# Reading a nanobody interface on a PIN family toxin

The target is the PIN family toxin component of a toxin-antitoxin system from a Chlorobiales bacterium: MKNYQIVVDTNVVISGVRSKDGASALLLERIGQANFTLNISIQLFLEYEEKLHEKTNLEKDEIEKLLAFIFGHATIYESVTRRRPLLSDADDEMIAELALEAKCDAIVTYNKRHFKEIEKFGIEVLNAKECLQQIGVIT

The starting binder is a nanobody (VHH): QVQLQESGGGLVQPGGSLRLSCAASGSLSSFKALGWYRQPPGKQREWVATIFTGDLTAYADSVKGRFAISRDNAKNTVYLQMNDLKPEDTAVYYCNAAQRRTESWGQGTQVTVSS

Modelled complex:
Amino acid sequence: MKNYQIVVDTNVVISGVRSKDGASALLLERIGQANFTLNISIQLFLEYEEKLHEKTNLEKDEIEKLLAFIFGHATIYESVTRRRPLLSDADDEMIAELALEAKCDAIVTYNKRHFKEIEKFGIEVLNAKECLQQIGVIT
Amino acid sequence: QVQLQESGGGLVQPGGSLRLSCAASGSLSSFKALGWYRQPPGKQREWVATIFTGDLTAYADSVKGRFAISRDNAKNTVYLQMNDLKPEDTAVYYCNAAQRRTESWGQGTQVTVSS
Repeated sequence: MKNYQIVVDTNVVISGVRSKDGASALLLERIGQANFTLNISIQLFLEYEEKLHEKTNLEKDEIEKLLAFIFGHATIYESVTRRRPLLSDADDEMIAELALEAKCDAIVTYNKRHFKEIEKFGIEVLNAKECLQQIGVIT
Repeated sequence: QVQLQESGGGLVQPGGSLRLSCAASGSLSSFKALGWYRQPPGKQREWVATIFTGDLTAYADSVKGRFAISRDNAKNTVYLQMNDLKPEDTAVYYCNAAQRRTESWGQGTQVTVSS
């Protein structure tokens, strides 16, 4: 049976690093543990690296270890560029295109408003807590 | 604008080896990710391997233990060593160089694994 397919927006990764007790942190800890499949592209992965350096106090080797962990457990998709973008922000468009290409069940983000246009394609837009509830990790 | 050119493809019997090379027209040192993708006949292009700055490497499950990616920045070249080749490895192989919001693709080299 196909498990729950997600794309995780960078703000959720940053939140999970910056707040160890929150839903984002718990979601990151569950990567590779059979509740869901994380889908990424090389461009999304590069955004993770950039924002981890910019917005967290992690040391270089800590960022490298986290990125290696994510990359080793994720399903990788080629980045897709649409001639007619669905969304105005380039980083949001990248995430939306990935979710469509990977046929994801959800995008996990704290900027739900940014992804409103994607819901019509049958993709849910959830925060980390809602995603954990959906996959049965929390009540 | 980096131009990428793959070489080293060809016809090989199952169990054989090939080494793919990807030569760049400019410096590869500015790219954060160098990788190989492949497009099997009648299928979508799929990821094979990536090498990041700092030499972090990752591989698709189907090629782990058989393929090895490496880079030589002085030669502006990335390599894919492919061992223990199987018929399902038959594909056009593409080199990719990436940094934030910028990717360059090669034109591809054919690898055919057949008896």

The target site is largely helical. It offers hydrophobic residues (Ile42, Phe45, Leu46, Ala68, Phe71), polar Gln43 and acidic residues (Glu47, Glu49, Glu50, Asp91), plus a strand and loop carrying Ile76, Glu78, Val80 and Thr81.

All structures here are predicted, and every outcome is computed from their interfaces rather than measured. Each candidate is built from and compared with the baseline, the best design so far. Numbering is sequential along each chain and follows no antibody scheme.

## 1. What do A33V and R101D do to the starting design?

Result: The candidate is predicted to bind far worse, so the baseline stays. In CDR3, Arg101 makes a salt bridge with target Asp91 and a backbone hydrogen bond to Gln43; Asp101 has no lasting partner, and the acidic surface may repel it. In CDR1, Val33 adds packing against target Ile42 and Leu46, but binder Thr50 loses Ile42.

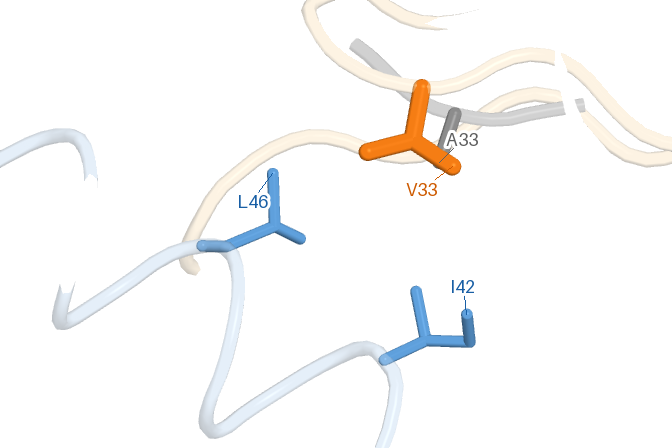
A33V beside target Ile42 and Leu46, with the old side chain gray, the new one orange and target residues blue. Dashes in these pictures mark polar contacts in a single prediction; the text goes by what most predictions agree on, which may be fewer bonds.

## 2. How do K32G, R100Q and R101Q fare together?

Result: They score about level with the baseline and are not kept. Gly32 in CDR1 gives up a salt bridge to target Glu49. In CDR3, Gln100 retains only packing against target Glu50, and Gln101 disengages. New contacts, including binder Tyr37 with target Val80 and binder Gln44 with target Thr81, may compensate. The replaced positive charges therefore seem dispensable in this setting.

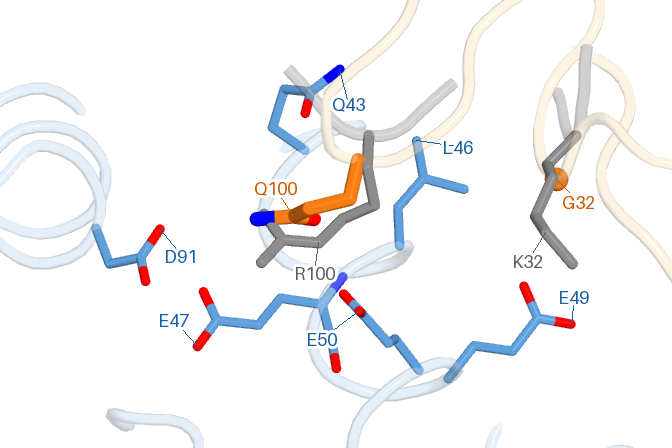
R100Q and K32G with target Leu46, Glu49, Glu50 and Asp91.

## 3. What follows from A98R and Q99T in CDR3?

Result: The pair is predicted to bind better and enters the baseline. Ala98 only grazes the target, whereas Arg98 lies against target Ile42 and forms a salt bridge with Glu78, which loses its pairing with binder Arg45. Framework Tyr37 and Gln44 gain hydrogen bonds to target Glu78 and Thr81, respectively. Thr99 drops a backbone hydrogen bond to target Gln43, so arginine's reach and charge are the likelier benefit, though neither substitution is tested alone.

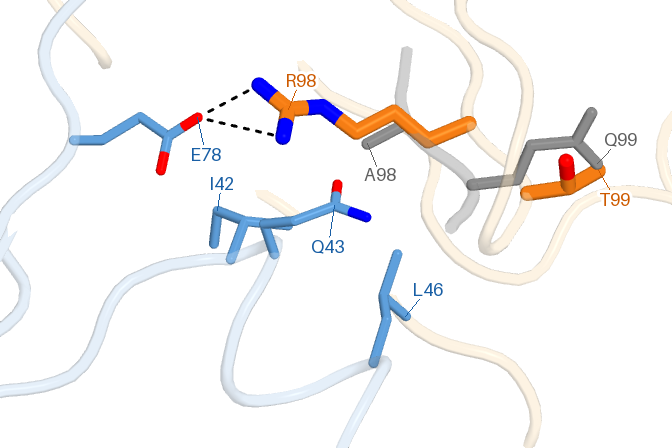
A98R and Q99T with target Ile42, Gln43, Leu46 and Glu78.

## 4. How does the complex respond to F52N, G54H and R100N?

Result: The candidate scores far below the baseline and is dropped. It cannot be placed reliably on the target, so its contacts are unknown. In the baseline, CDR2 Phe52 covers target Ile42, Phe45, Leu46 and Phe71, while Gly54 has no regular partner. Binder Arg100 pairs with target Glu50 and Asp91. Short, neutral asparagines plausibly replace neither the hydrophobic cover nor the charge.

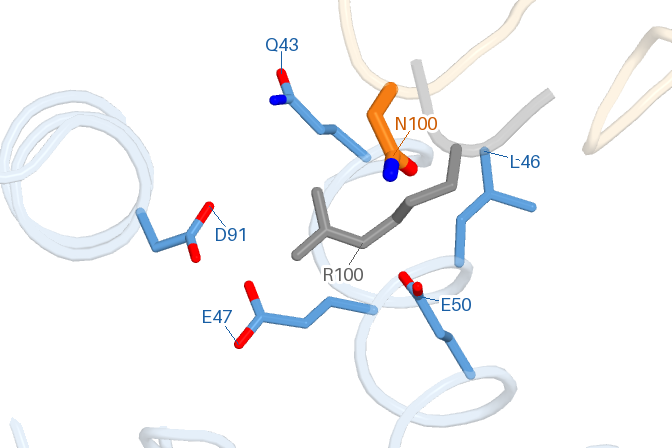
R100N with target Gln43, Leu46, Glu47, Glu50 and Asp91.

## 5. What is the effect of R98L and R101K?

Result: They are predicted to destabilize the complex greatly, and both arginines stay. Leu98 touches target Ile42 and Gln43 but cannot pair with Glu78, and the hydrogen bonds from binder Tyr37 and Gln44 disappear. Arg101 pairs with target Glu50 in this baseline; Lys101 holds no contact despite having the same charge.

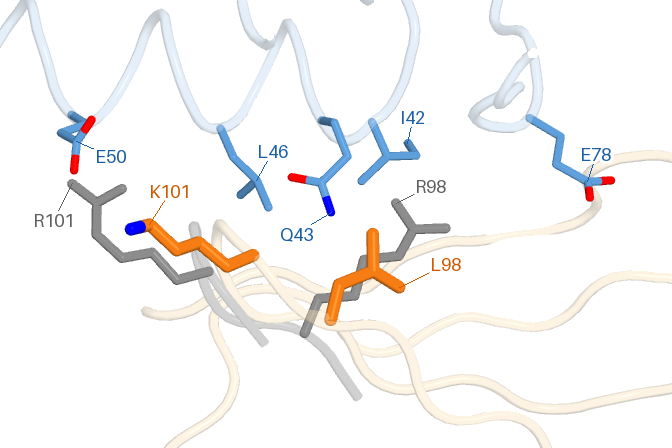
R98L and R101K with target Ile42, Gln43, Glu50 and Glu78.

## 6. Where do A33G and R101E leave the design?

Result: It underperforms in silico, leaving the baseline unchanged. Removing the methyl group of binder Ala33 leaves only a glancing contact with target Leu46. Glu101 loses the salt bridge to target Glu50, as expected when a charge is reversed. Either loss could contribute.

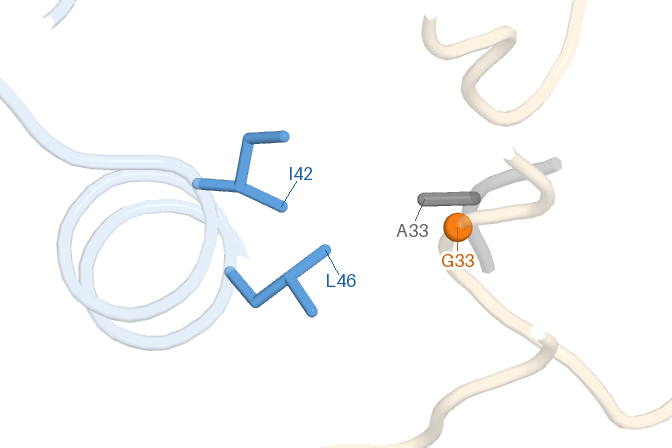
A33G with target Ile42 and Leu46.

## 7. What happens with L56R and A58P in CDR2?

Result: Predicted binding is far worse, and neither is kept. Leu56 rests against target Phe45, Ala68 and Phe71, while Arg56 merely brushes Phe45 and Glu64. A charged side chain probably suits this hydrophobic patch poorly. Pro58 retains alanine's contact with target Phe71, although it may also constrain the backbone.

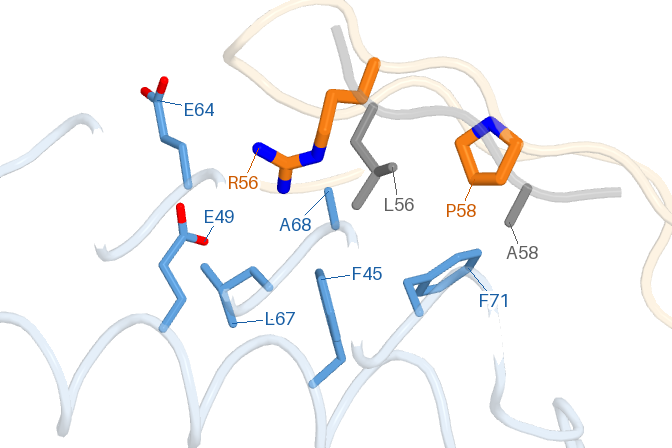
L56R and A58P with target Phe45, Glu64, Ala68 and Phe71.

## 8. How do L56F and R98D compare with the baseline?

Result: They score far below it and are discarded. Phe56 keeps target Phe45 and Ala68 but loses Phe71. Asp98 meets target Gln43 and Leu46, yet its negative charge cannot pair with Glu78. As in candidate 5, binder Tyr37 and Gln44 lose their hydrogen bonds, suggesting that Arg98 helps seat the framework.

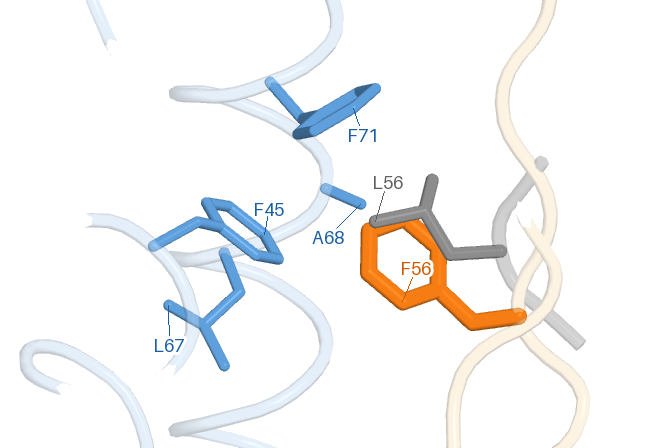
L56F with target Phe45, Leu67, Ala68 and Phe71.

## 9. What comes of K32T, A33M and T99M?

Result: The candidate underperforms by a wide margin in silico, so the baseline holds. Beforehand, binder Lys32 and Ala33 sit against target Leu46, which Thr99 just skims. The prediction gives no trustworthy arrangement afterward, so contacts cannot explain the drop. Crowding by the longer Met33 is one possibility.

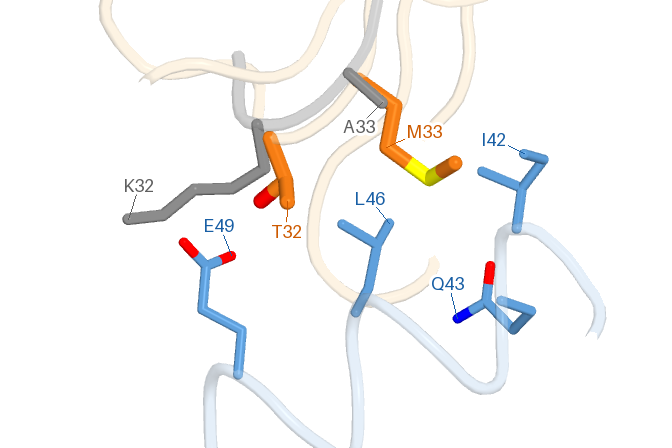
A33M and K32T laid onto the baseline's pose, with target Ile42, Gln43, Leu46 and Glu49.

## 10. What do F31Q, F52L and G54S change?

Result: They are predicted to stabilize the complex, and all join the baseline. In CDR2, Leu52 keeps target Phe45 and Phe71 while releasing Ile42 and Leu46. Binder Arg98 now reaches target Leu46, and Thr99 gains a backbone hydrogen bond to target Gln43. A smaller hydrophobic residue may let CDR3 settle, although Arg100 also approaches the like charge of target Lys51. Positions 31 and 54 make no persistent target contact before or after, but indirect contributions remain possible.

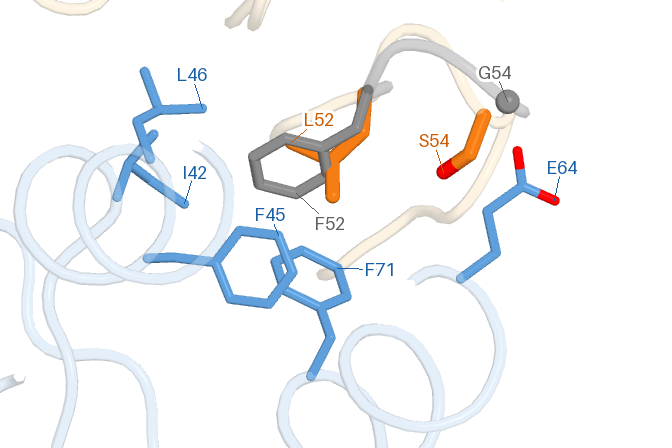
F52L and G54S with target Ile42, Phe45, Leu46 and Phe71.

## 11. How does L56F fare alongside T57N?

Result: This CDR2 pair is predicted to bind worse and is set aside. Phe56 contacts target Ala68 and Phe71 just as leucine does, and position 57 stays at the edge of Phe71. These local contacts do not explain the decline. Farther away, binder Arg98 loses target Leu46 and binder Trp105 loses target Val80, hinting at altered seating.

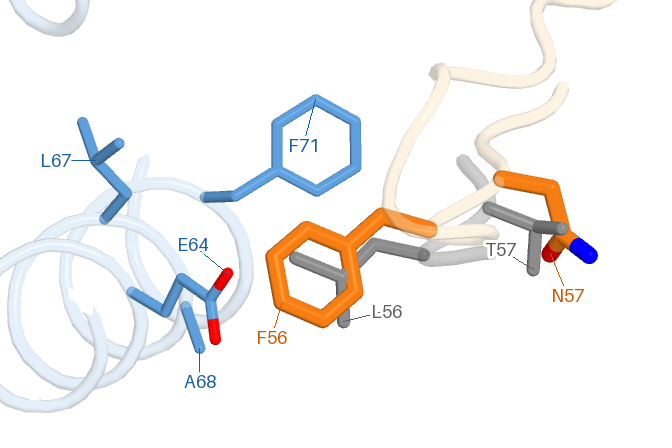
L56F and T57N with target Glu64, Leu67, Ala68 and Phe71.

## 12. What is the outcome of T50S, T99A and R101I?

Result: The candidate scores below the baseline, which stands. Ser50 in CDR2 preserves the contact with target Ile42. In CDR3, however, Ile101 cannot make the salt bridge to target Glu50, and binder positions 98, 99 and 100 lose their hydrogen bonds to target Gln43. This thinner polar network is a plausible cause.

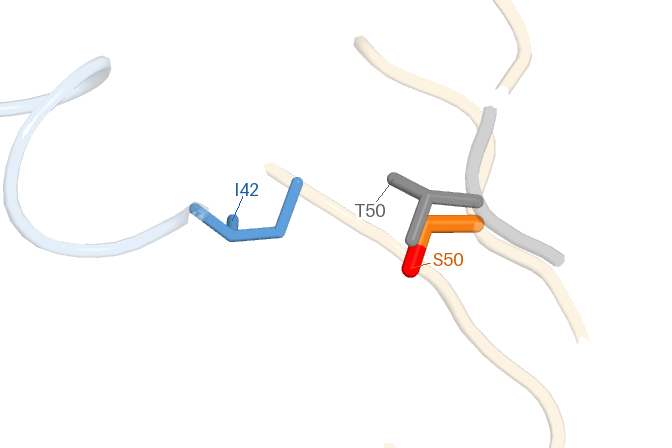
T50S with target Ile42.

## 13. What happens when A33W and T50F are combined?

Result: Modelled binding is far worse, and the pair is not adopted. Binder Ala33 and Thr50 lie by target Ile42; both aromatic replacements reach Phe45 and Phe71, and Trp33 also covers Ile42 and Leu46. The nanobody shifts, however, and framework Tyr37 and Gln44 lose their hydrogen bonds. The extra bulk appears to gain local packing at the expense of the overall fit.

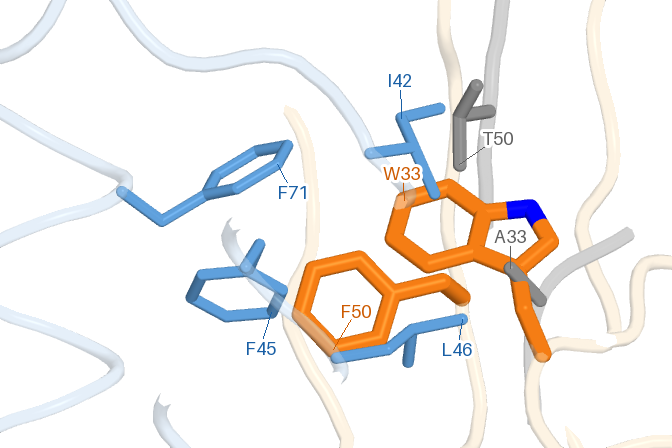
A33W and T50F with target Ile42, Phe45, Leu46 and Phe71.

## 14. How do T50P, R98L and R101L affect the interface?

Result: They underperform heavily in silico and are not carried forward. Pro50 and Leu98 still touch target Ile42, but Leu98 lacks arginine's contacts with target Gln43, Leu46 and Glu78. Leu101 loses the salt bridge to target Glu50. Leucine apparently cannot stand in for arginine's charged tip, though proline may carry its own cost.

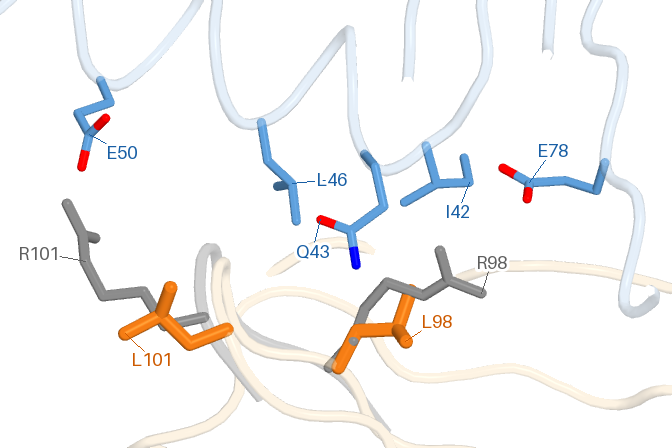
R98L and R101L with target Ile42, Gln43, Glu50 and Glu78.

## 15. Where do L52E and R101W lead?

Result: The candidate scores far below the baseline, which is retained. Glu52 leaves target Phe45 and Phe71 for a salt bridge with target Arg30. Trp101 exchanges target Glu50 for Val17, Leu28, Leu66 and Phe69. These contacts belong to a different binding pose, perhaps because the original one would put a charge on the hydrophobic patch.

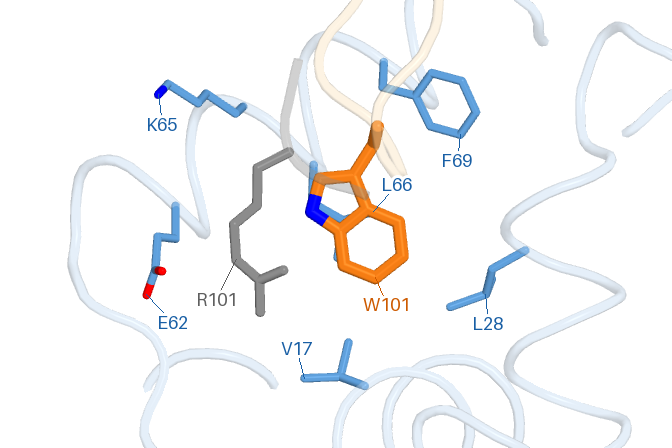
R101W with target Val17, Leu28, Leu66 and Phe69, the baseline binder laid onto the candidate's pose.

## The resulting design

Candidate 10 is the best overall, carrying F31Q, F52L, G54S, A98R and Q99T. It is predicted to bind far better than the starting nanobody, with a confidently modelled interface.

Its sequence is: QVQLQESGGGLVQPGGSLRLSCAASGSLSSQKALGWYRQPPGKQREWVATILTSDLTAYADSVKGRFAISRDNAKNTVYLQMNDLKPEDTAVYYCNARTRRTESWGQGTQVTVSS

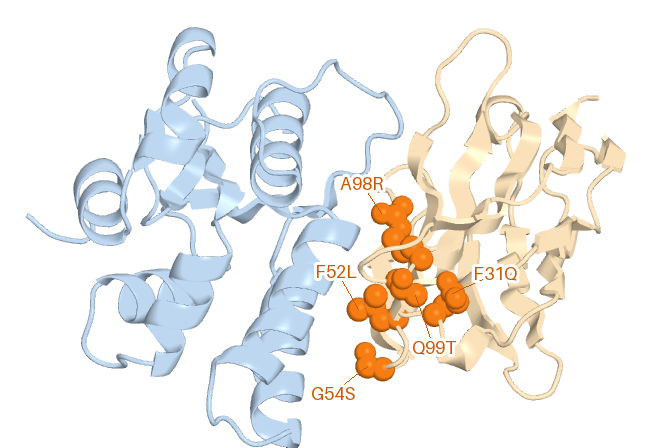
The whole final complex, with the target pale blue, the binder pale orange and side chains that differ from the start as orange spheres.

## What this target wants from a binder

Every candidate combines substitutions, so preferences at single positions are inferences. In CDR3, the predictions favor arginine at 98, whose long side chain packs against target Ile42 and Leu46 while engaging Gln43 and Glu78. Binder Arg100 and Arg101 complement the acidic surface around target Glu50 and Asp91, although candidate 2 tolerates glutamines there. Backbone hydrogen bonds from binder positions 99 and 100 hold target Gln43.

In CDR2, they favor medium-sized hydrophobic side chains, Leu52 and Leu56, which join Ala58 over target Phe45, Ala68 and Phe71. Compact Ala33 and Thr50 suit the space by target Ile42. The framework takes part too: Tyr37, Gln44, Arg45, Trp47 and Trp105 meet the target stretch from Ile76 to Thr81.

The predictions disfavor designs with charge at binder position 52 or 56, phenylalanine at 56, added bulk at 33 and 50, acidic residues at 101, or a replacement for Arg98. Extra local packing is no guarantee of better predicted binding, particularly when contacts elsewhere are lost.